# Mutating an antibody Fv against a CopG family regulator

The binder, an antibody Fv, covered a largely helical surface of a bacterial CopG family transcriptional regulator, where aromatic and aliphatic side chains lay among polar and charged ones. All structures and binding effects described here were inferred by computation, not observed in experiments.

Target: MGERKFKQSDYMSLQLMEIESFRMALSHQSEENVSFQDAVVLWIAQGYADEFRTQYMKNKGEAEPATA

Starting binder: VH: QVQLVESGGGVVQPGRSLRLSCAASGFTISNDDMHWVRQAPGKGLEWVAVMDTRVGIKDYVDSVKGRFTISRDNSKNTLYLQMNRLRAEDTAVYYCARTEQSRGSNGTYSSYGAMDVWGQGTTVTVSS VL: DIQMTQSPSSLSASVGDRVTITCRASQGISFRLGWYQQKPGKAPKRLIYAADTLDSGVPSRFSGSGSGTEFTLTISSVQPEDFVTYYCLQDTPFRYTFGGGTKVEIK

Here is the predicted structure of the unmutated complex.
Amino acid sequence: MGERKFKQSDYMSLQLMEIESFRMALSHQSEENVSFQDAVVLWIAQGYADEFRTQYMKNKGEAEPATA
Amino acid sequence: QVQLVESGGGVVQPGRSLRLSCAASGFTISNDDMHWVRQAPGKGLEWVAVMDTRVGIKDYVDSVKGRFTISRDNSKNTLYLQMNRLRAEDTAVYYCARTEQSRGSNGTYSSYGAMDVWGQGTTVTVSS
Amino acid sequence: DIQMTQSPSSLSASVGDRVTITCRASQGISFRLGWYQQKPGKAPKRLIYAADTLDSGVPSRFSGSGSGTEFTLTISSVQPEDFVTYYCLQDTPFRYTFGGGTKVEIK
Repeated sequence: MGERKFKQSDYMSLQLMEIESFRMALSHQSEENVSFQDAVVLWIAQGYADEFRTQYMKNKGEAEPATA
Repeated sequence: QVQLVESGGGVVQPGRSLRLSCAASGFTISNDDMHWVRQAPGKGLEWVAVMDTRVGIKDYVDSVKGRFTISRDNSKNTLYLQMNRLRAEDTAVYYCARTEQSRGSNGTYSSYGAMDVWGQGTTVTVSS
Repeated sequence: DIQMTQSPSSLSASVGDRVTITCRASQGISFRLGWYQQKPGKAPKRLIYAADTLDSGVPSRFSGSGSGTEFTLTISSVQPEDFVTYYCLQDTPFRYTFGGGTKVEIK
């Protein structure tokens, strides 16, 4: 299979990795299990989602879009 | 223009305490994330502590939890690391580092890229 | 915590060689990976952040690539001043992990 240059599934997959790492760190710091949904709410509220989009477009969005 | 200068290192016996200082200039310390990073003689870099400004938390590498406390004094634009119950394995050069979180002139946060500015380090030696 | 495995721990090269250093994360970190250079007796200096974004003033012979768990720093044509030590850093908030370092030595 050839390499894909860009897919919307890569965007979601990478952001979910970052949110999960964020959730794990929050849970470690607080010594309580932070749910994934609560992590998502905080991720969005603190502006991390917007910053992810900007950085993703810088890193990945400069490549030619690929047809899925 | 942005500068970090550590001080307060020295030679101490195990079980004693030290407080390290990191004086910041060229930026307001309360706007950015601040870190302590250490490097034992001949060894690699180890992250020690963070003071996060966006979410407002502190965290530490597990080996120093309960012994070290990161703090700041905004009126002095200075970061601190209080190190209690020092052990031989705490011997290292201690660096402070900044992660820029303040909005630039455009008012946008940047969450990517940690530790863009480092101090010169201060040496802590813990020996019997 | 996320572990970072950096390889090789050391390598030898001649001026002009292409040098490649690898970091592997124990779990996916997206592109939250920085590369740092440290000269003897000096503080580290950041070269690259977000896996492939070059810091201002860093020579274009340095490049980064990767996402997810596998990351590479490449020096396309190593220069005399590049024979120093390099570290990767995973920088997801709020727990940070350096790789073990790679010493680049002159052959």

The prefixes H: and L: mark the binder's heavy and light chains, and unprefixed residues belong to the target. Numbering runs sequentially along each chain, without an antibody numbering scheme. Each design was built on, and compared with, the template: the best design up to that point.

## H:R54S and L:F31Y

H:R54S in CDR-H2 with L:F31Y in CDR-L1 scored far below the template, and no reliable pose emerged. H:R54 had rested on Q46 and Y48 and formed a salt bridge with E51, while L:F31 lay against L14, F52, Q55 and Y56. Serine lacked arginine's reach and charge, and tyrosine brought a hydroxyl to a partly hydrophobic patch. Either could have been costly.

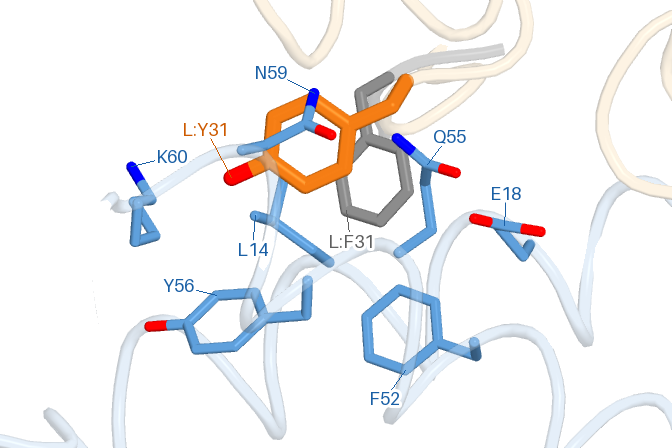
L:F31Y near target L14, F52, Q55 and Y56, with the old side chain gray, the new one orange and target residues blue. Here and below, any dashes link polar atoms that lie close in one sampled model; the text follows the consensus of the predictions, so the two can differ.

## H:Y112N and L:F31M

Predicted affinity decreased sharply with H:Y112N in CDR-H3 and L:F31M, and the binder could not be placed with confidence. H:Y112 had hydrogen-bonded to E18 and packed against E18, E51, F52 and Q55. Two rings that shared F52 and Q55 were removed together, so their roles could not be separated.

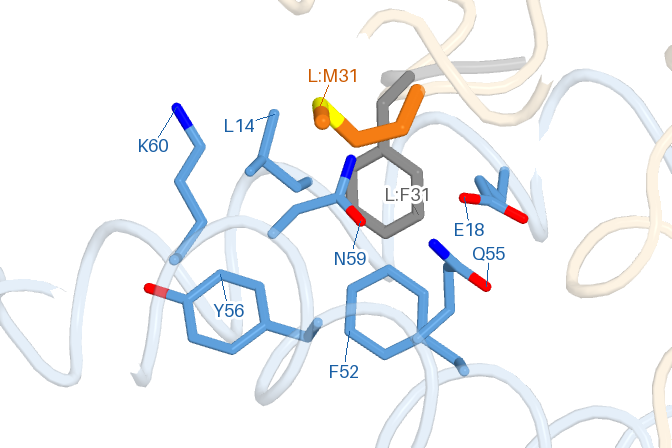
L:F31M laid onto the earlier pose, near L14, F52, Q55 and Y56.

## H:R54S and L:F31R

Pairing H:R54S with L:F31R also scored far below the template, without a dependable pose. Arginine put a charge where phenylalanine had met L14, F52 and Y56, plausibly a poor match, but the serine again confounded the result.

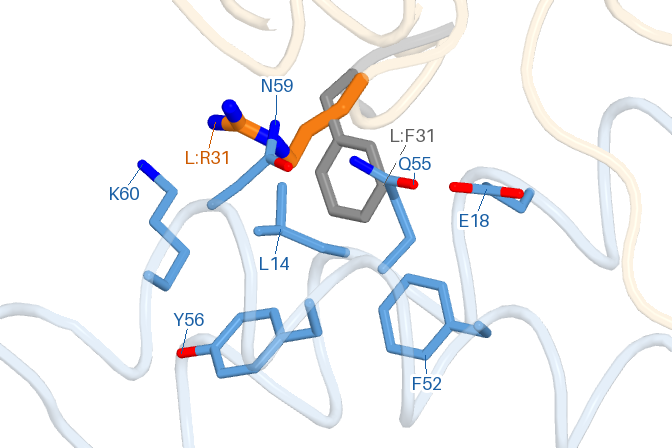
L:F31R overlaid on the earlier pose, beside L14, F52 and Y56.

## H:Y109F and L:S30P

With H:Y109F in CDR-H3 and L:S30P in CDR-L1, predicted affinity increased, and this design became the template. Either ring at H:109 only grazed E51. Proline gave up serine's hydrogen bond to E18 but kept the packing on L14 and E18 and added M17. L:F31 traded L14 for N59 and K60, and L:A50 lost its packing on Q55. Proline's extra nonpolar contact may have helped, though neither mutation was tested alone.

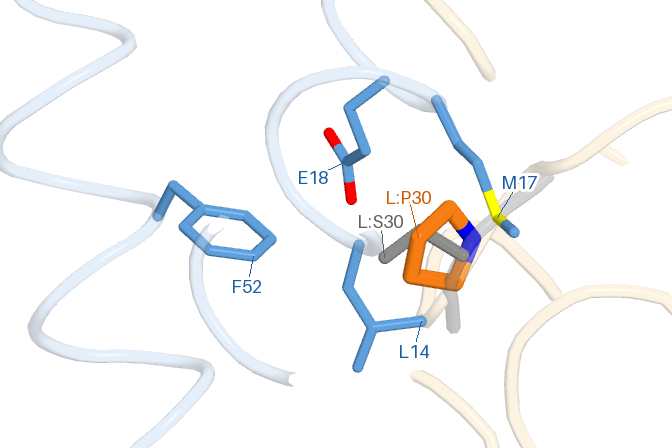
L:S30P beside L14, M17, E18 and F52.

## H:Y112F and L:P30S

H:Y112F with the reversion L:P30S scored far below the new template and yielded no trustworthy pose. Serine at L:30 had been compatible with the starting complex, so suspicion fell on H:Y112F, which kept the ring but removed the hydroxyl available to bond with E18.

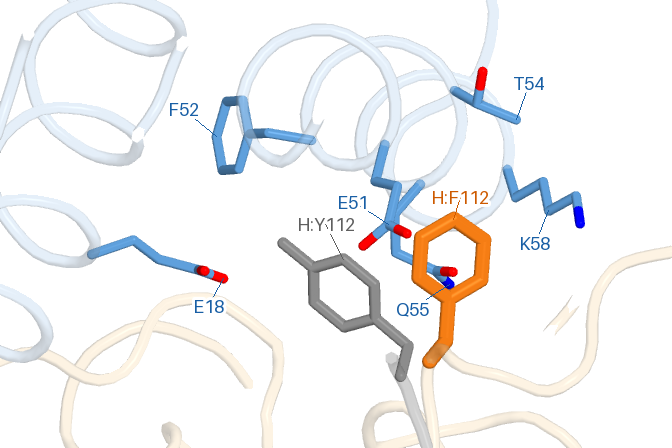
H:Y112F laid onto the earlier pose, near E18, E51, F52 and Q55.

## H:F109R and H:A114G

The CDR-H3 mutations H:F109R and H:A114G scored above the template and were carried forward. Arginine lost the faint contact with E51, and neither new residue touched the target steadily, so the contacts did not explain the gain.

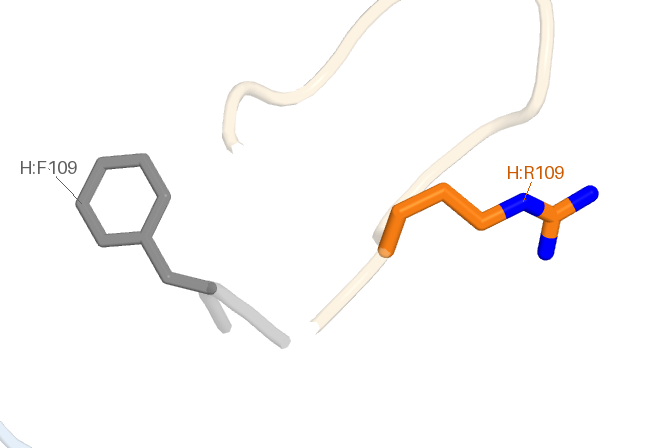
H:F109R, with the old binder laid onto the new pose and no target residue close enough to draw.

## L:P30S and L:D91N

Predicted affinity increased with L:P30S and the CDR-L3 mutation L:D91N, and both entered the template. Serine gave up M17 and restored the hydrogen bond to E18, while L:F31 regained L14 and left F52. L:91 had no lasting target contact before or after, although removing its negative charge might have suited a surface bearing E18 and E51. Serine and proline had now each appeared in an improved design, so neither was clearly superior.

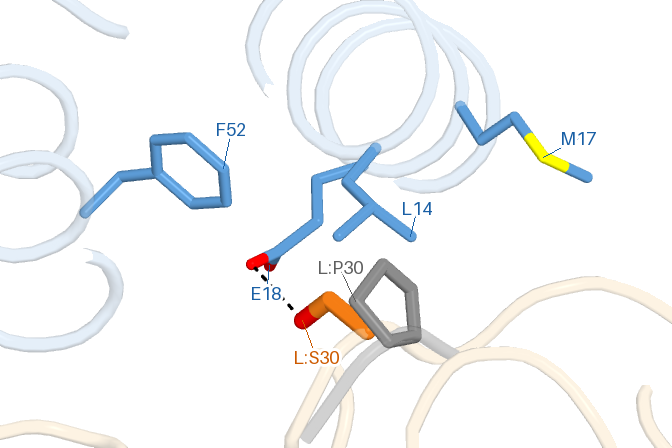
L:P30S next to L14, M17, E18 and F52.

## H:D59E and L:S30N

H:D59E in CDR-H2 with L:S30N scored below the template. The longer glutamate turned glancing contacts into a hydrogen bond with H28 and packing on Q29. Asparagine still bonded to E18 but lost L14. L:F31 also left L14, H:Y112 stopped packing on E18, and L:Q27 lost its hydrogen bond to S21. These losses apparently outweighed the gains.

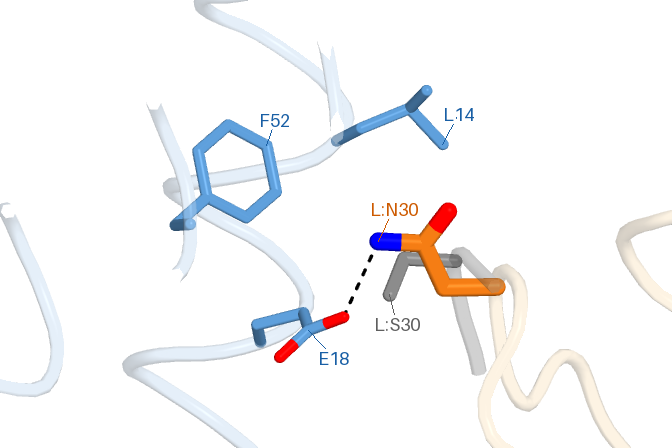
L:S30N with L14, E18 and F52.

## H:Y112W and L:F94D

Combining H:Y112W with L:F94D in CDR-L3 brought a steep decrease in predicted affinity and left the pose unresolved. L:F94 had covered F22, A25 and L26, a hydrophobic patch ill suited to a carboxylate. Tryptophan was bulkier than tyrosine and could not offer E18 the same hydroxyl. Both were plausible causes.

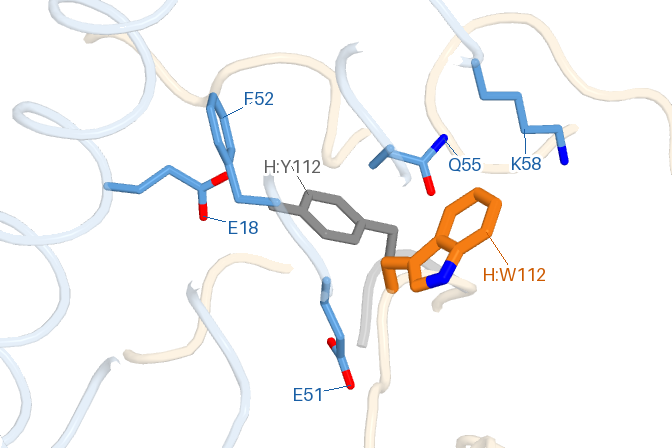
H:Y112W overlaid on the earlier pose, near E18, E51, F52 and Q55.

## L:S30Y and L:R32G

The CDR-L1 pair L:S30Y and L:R32G scored far below the template. Tyrosine touched only L14, and glycine hardly reached E18, so that glutamate lost both a hydrogen bond and a salt bridge. L:F31 gained F52 and a backbone hydrogen bond to E18 but left L14, N59 and K60. Stripping E18 of two side-chain partners was a likely cost.

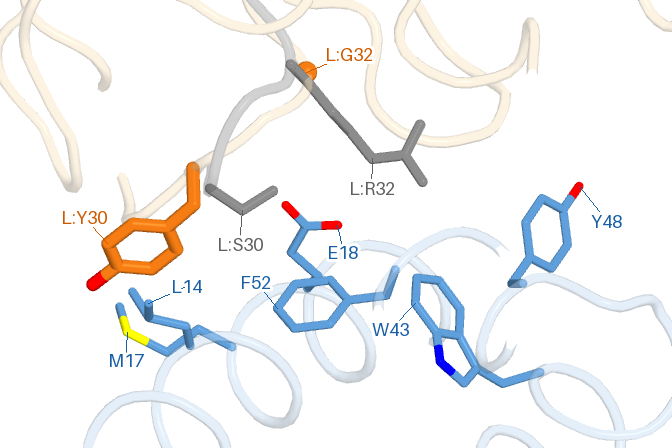
L:S30Y and L:R32G near L14, M17, E18 and F52.

## H:R54G and L:P93I

Predicted affinity was about unchanged with H:R54G and the CDR-L3 mutation L:P93I, so the template stayed. Glycine lost the E51 salt bridge and a hydrogen bond to the Q46 backbone, only brushing Q46 and Y48. Isoleucine kept proline's contact with Y48 and added F22, which L:F94 released. Either the arginine was dispensable or the new packing offset its loss.

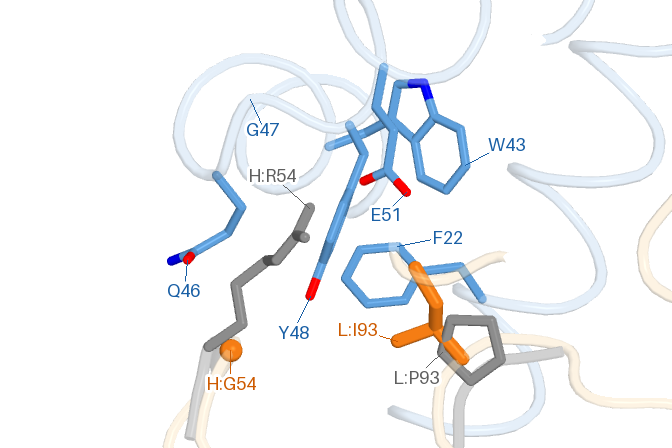
L:P93I and H:R54G with F22, Q46, Y48 and E51.

## H:R54K and L:R32L

H:R54K with L:R32L scored far below the template, and no convincing complex was predicted. Lysine kept the charge at H:54, whereas leucine could not form the salt bridge from L:32 to E18. Since even glycine had been tolerated at H:54 in one pairing, L:R32L was the likelier cause.

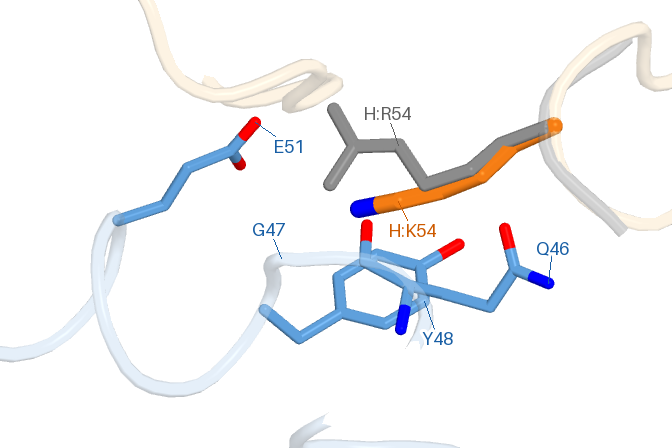
H:R54K laid onto the earlier pose, near Q46, Y48 and E51.

## H:R54L and H:Y112K

A large decrease in predicted affinity followed H:R54L and H:Y112K, with the binder's placement uncertain. Leucine could not pair with E51. Lysine offered a charge to the nearby glutamates but no ring to lay against F52 and Q55, and losing the tyrosine probably mattered more.

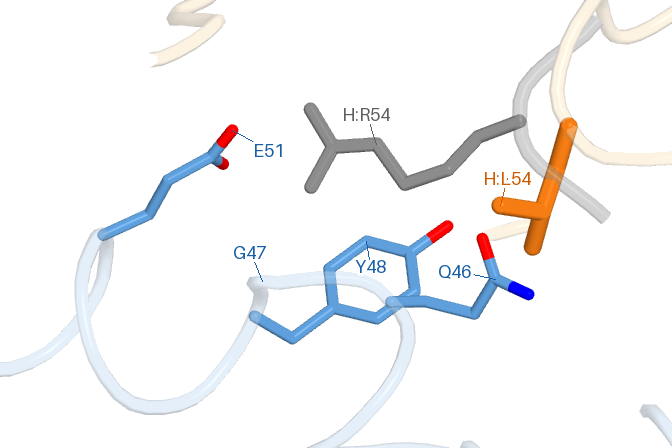
H:R54L overlaid on the earlier pose, beside Q46, Y48 and E51.

## H:R54Q and H:K58S

The CDR-H2 mutations H:R54Q and H:K58S scored level with the template and were not kept. Glutamine preserved the Q46 backbone hydrogen bond and the Y48 packing, and replaced the E51 salt bridge with a hydrogen bond. H:S58 bonded to Q29 through its backbone, where lysine had made only slight contact. A positive charge at H:54 therefore appeared optional.

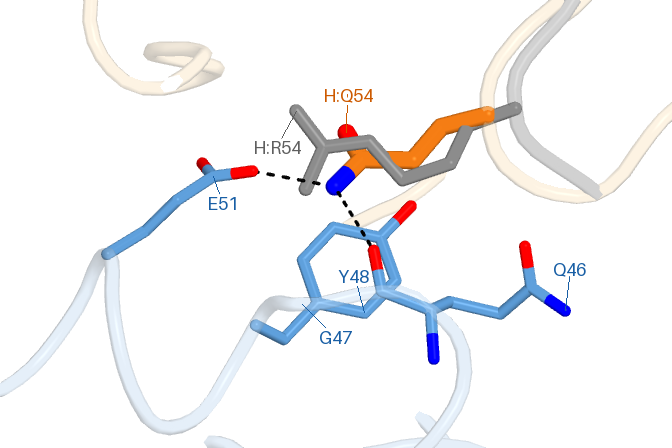
H:R54Q next to Q46, G47, Y48 and E51.

## H:R109L and L:G28S

H:R109L with L:G28S in CDR-L1 left predicted affinity essentially the same, and the template stood. Arginine had only skimmed Q46 and E51 in the template, and glycine M17 and S21. Leucine now packed on E51 and serine on M17, but firmer contact at these positions brought no evident benefit.

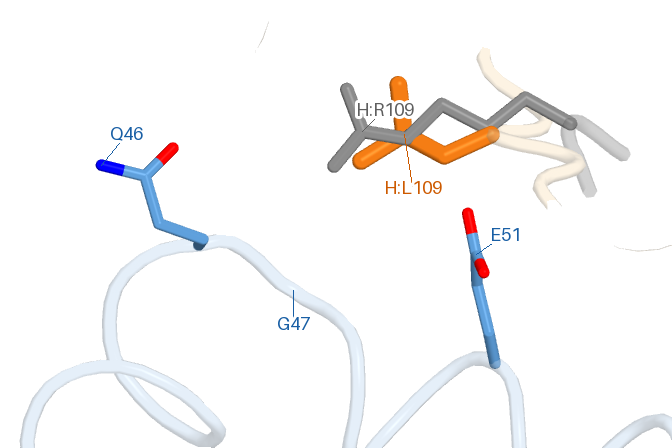
H:R109L near Q46, G47 and E51.

## H:S111R and L:D52N

Predicted affinity decreased with H:S111R in CDR-H3 and L:D52N in CDR-L2. Asparagine kept aspartate's hydrogen bond to N59. H:S111 had bonded to E51 through both backbone and side chain, whereas arginine made only passing contact with Y48 and E51. A small, well-placed donor seemed to serve this glutamate better than a long cation at this position.

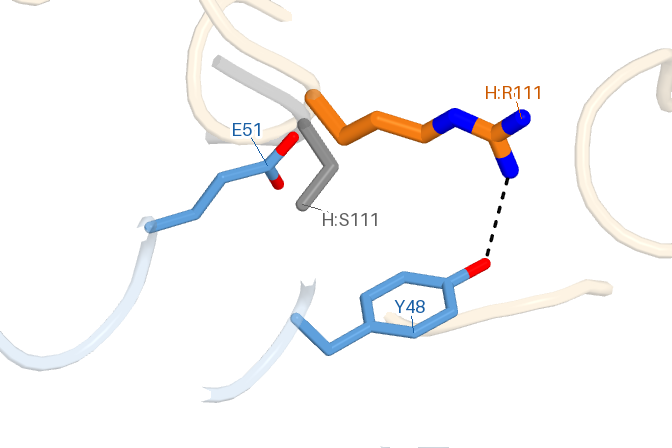
H:S111R with Y48 and E51.

## H:Y112L and L:S30V

H:Y112L with L:S30V scored far below the template. Leucine retained E51 and Q55 but lost E18 and F52. Valine packed on F6, L14, E18 and F52, L:R32 gained a salt bridge to E51, and L:F31 moved to F52 from L14, N59 and K60. The added contacts apparently could not replace the two hydroxyls that had bonded to E18.

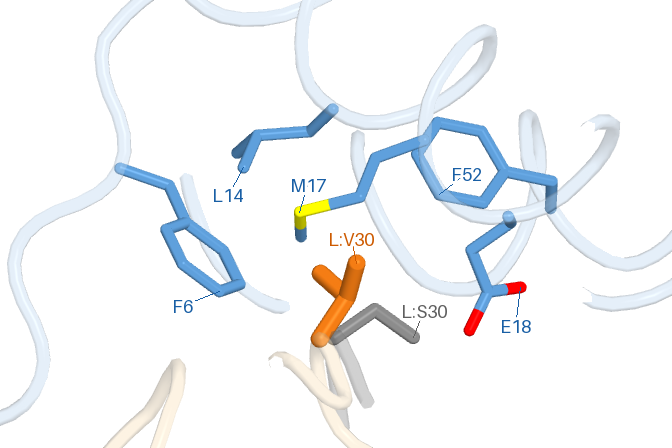
L:S30V among F6, L14, M17, E18 and F52.

## H:Y112R and L:A50H

With H:Y112R and the CDR-L2 mutation L:A50H, predicted affinity decreased. The pose shifted, and arginine held none of tyrosine's contacts. Histidine bonded to and packed on Q55, replacing alanine's backbone hydrogen bond to N59. L:D52 gained a salt bridge with K58, but H:S111 lost a hydrogen bond to E51 and L:S30 left L14. Losing the tyrosine may have let the binder slide.

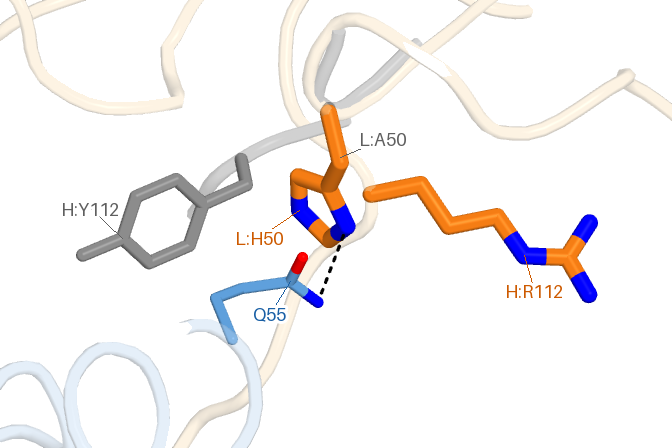
H:Y112R and L:A50H near Q55, with the old binder laid onto the new pose.

## What the predictions favored

The best design came from the L:P30S and L:D91N step and differed from the start by H:Y109R, H:A114G and L:D91N. It scored far above the starting binder and had a confidently modelled interface. None of the three mutated residues made firm target contact, so their benefit was presumably indirect.

Final binder: VH: QVQLVESGGGVVQPGRSLRLSCAASGFTISNDDMHWVRQAPGKGLEWVAVMDTRVGIKDYVDSVKGRFTISRDNSKNTLYLQMNRLRAEDTAVYYCARTEQSRGSNGTRSSYGGMDVWGQGTTVTVSS VL: DIQMTQSPSSLSASVGDRVTITCRASQGISFRLGWYQQKPGKAPKRLIYAADTLDSGVPSRFSGSGSGTEFTLTISSVQPEDFVTYYCLQNTPFRYTFGGGTKVEIK

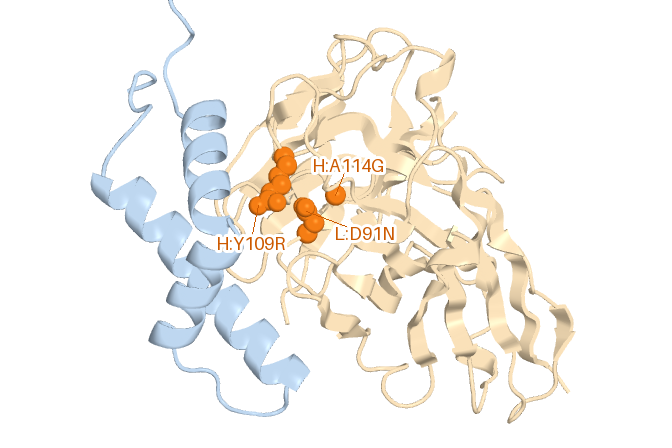
The whole final complex, with the target pale blue, the binder pale orange and side chains that differ from the start as orange spheres.

The predictions favored surrounding E18 with polar partners: tyrosine at H:112, arginine at L:32 and a small residue at L:30, either serine or proline, which traded the hydrogen bond for packing. Every design replacing H:Y112 or L:R32 scored below its template, although each carried a second mutation. E51 was well served by serine at H:111. Arginine at H:54 also engaged it, but designs with glutamine or glycine there held level.

Phenylalanine was the best-supported choice at L:31, against L14, Q55 and Y56, and at L:94, against F22, A25 and L26. Proline or isoleucine at L:93 covered Y48, while L:A50 and L:D52 hydrogen-bonded to N59.

The predictions argued against removing the H:112 hydroxyl or the L:32 charge, putting charges on the hydrophobic patches, and placing bulky side chains at L:30 or H:111. New contacts elsewhere did not make up for weakening those around E18.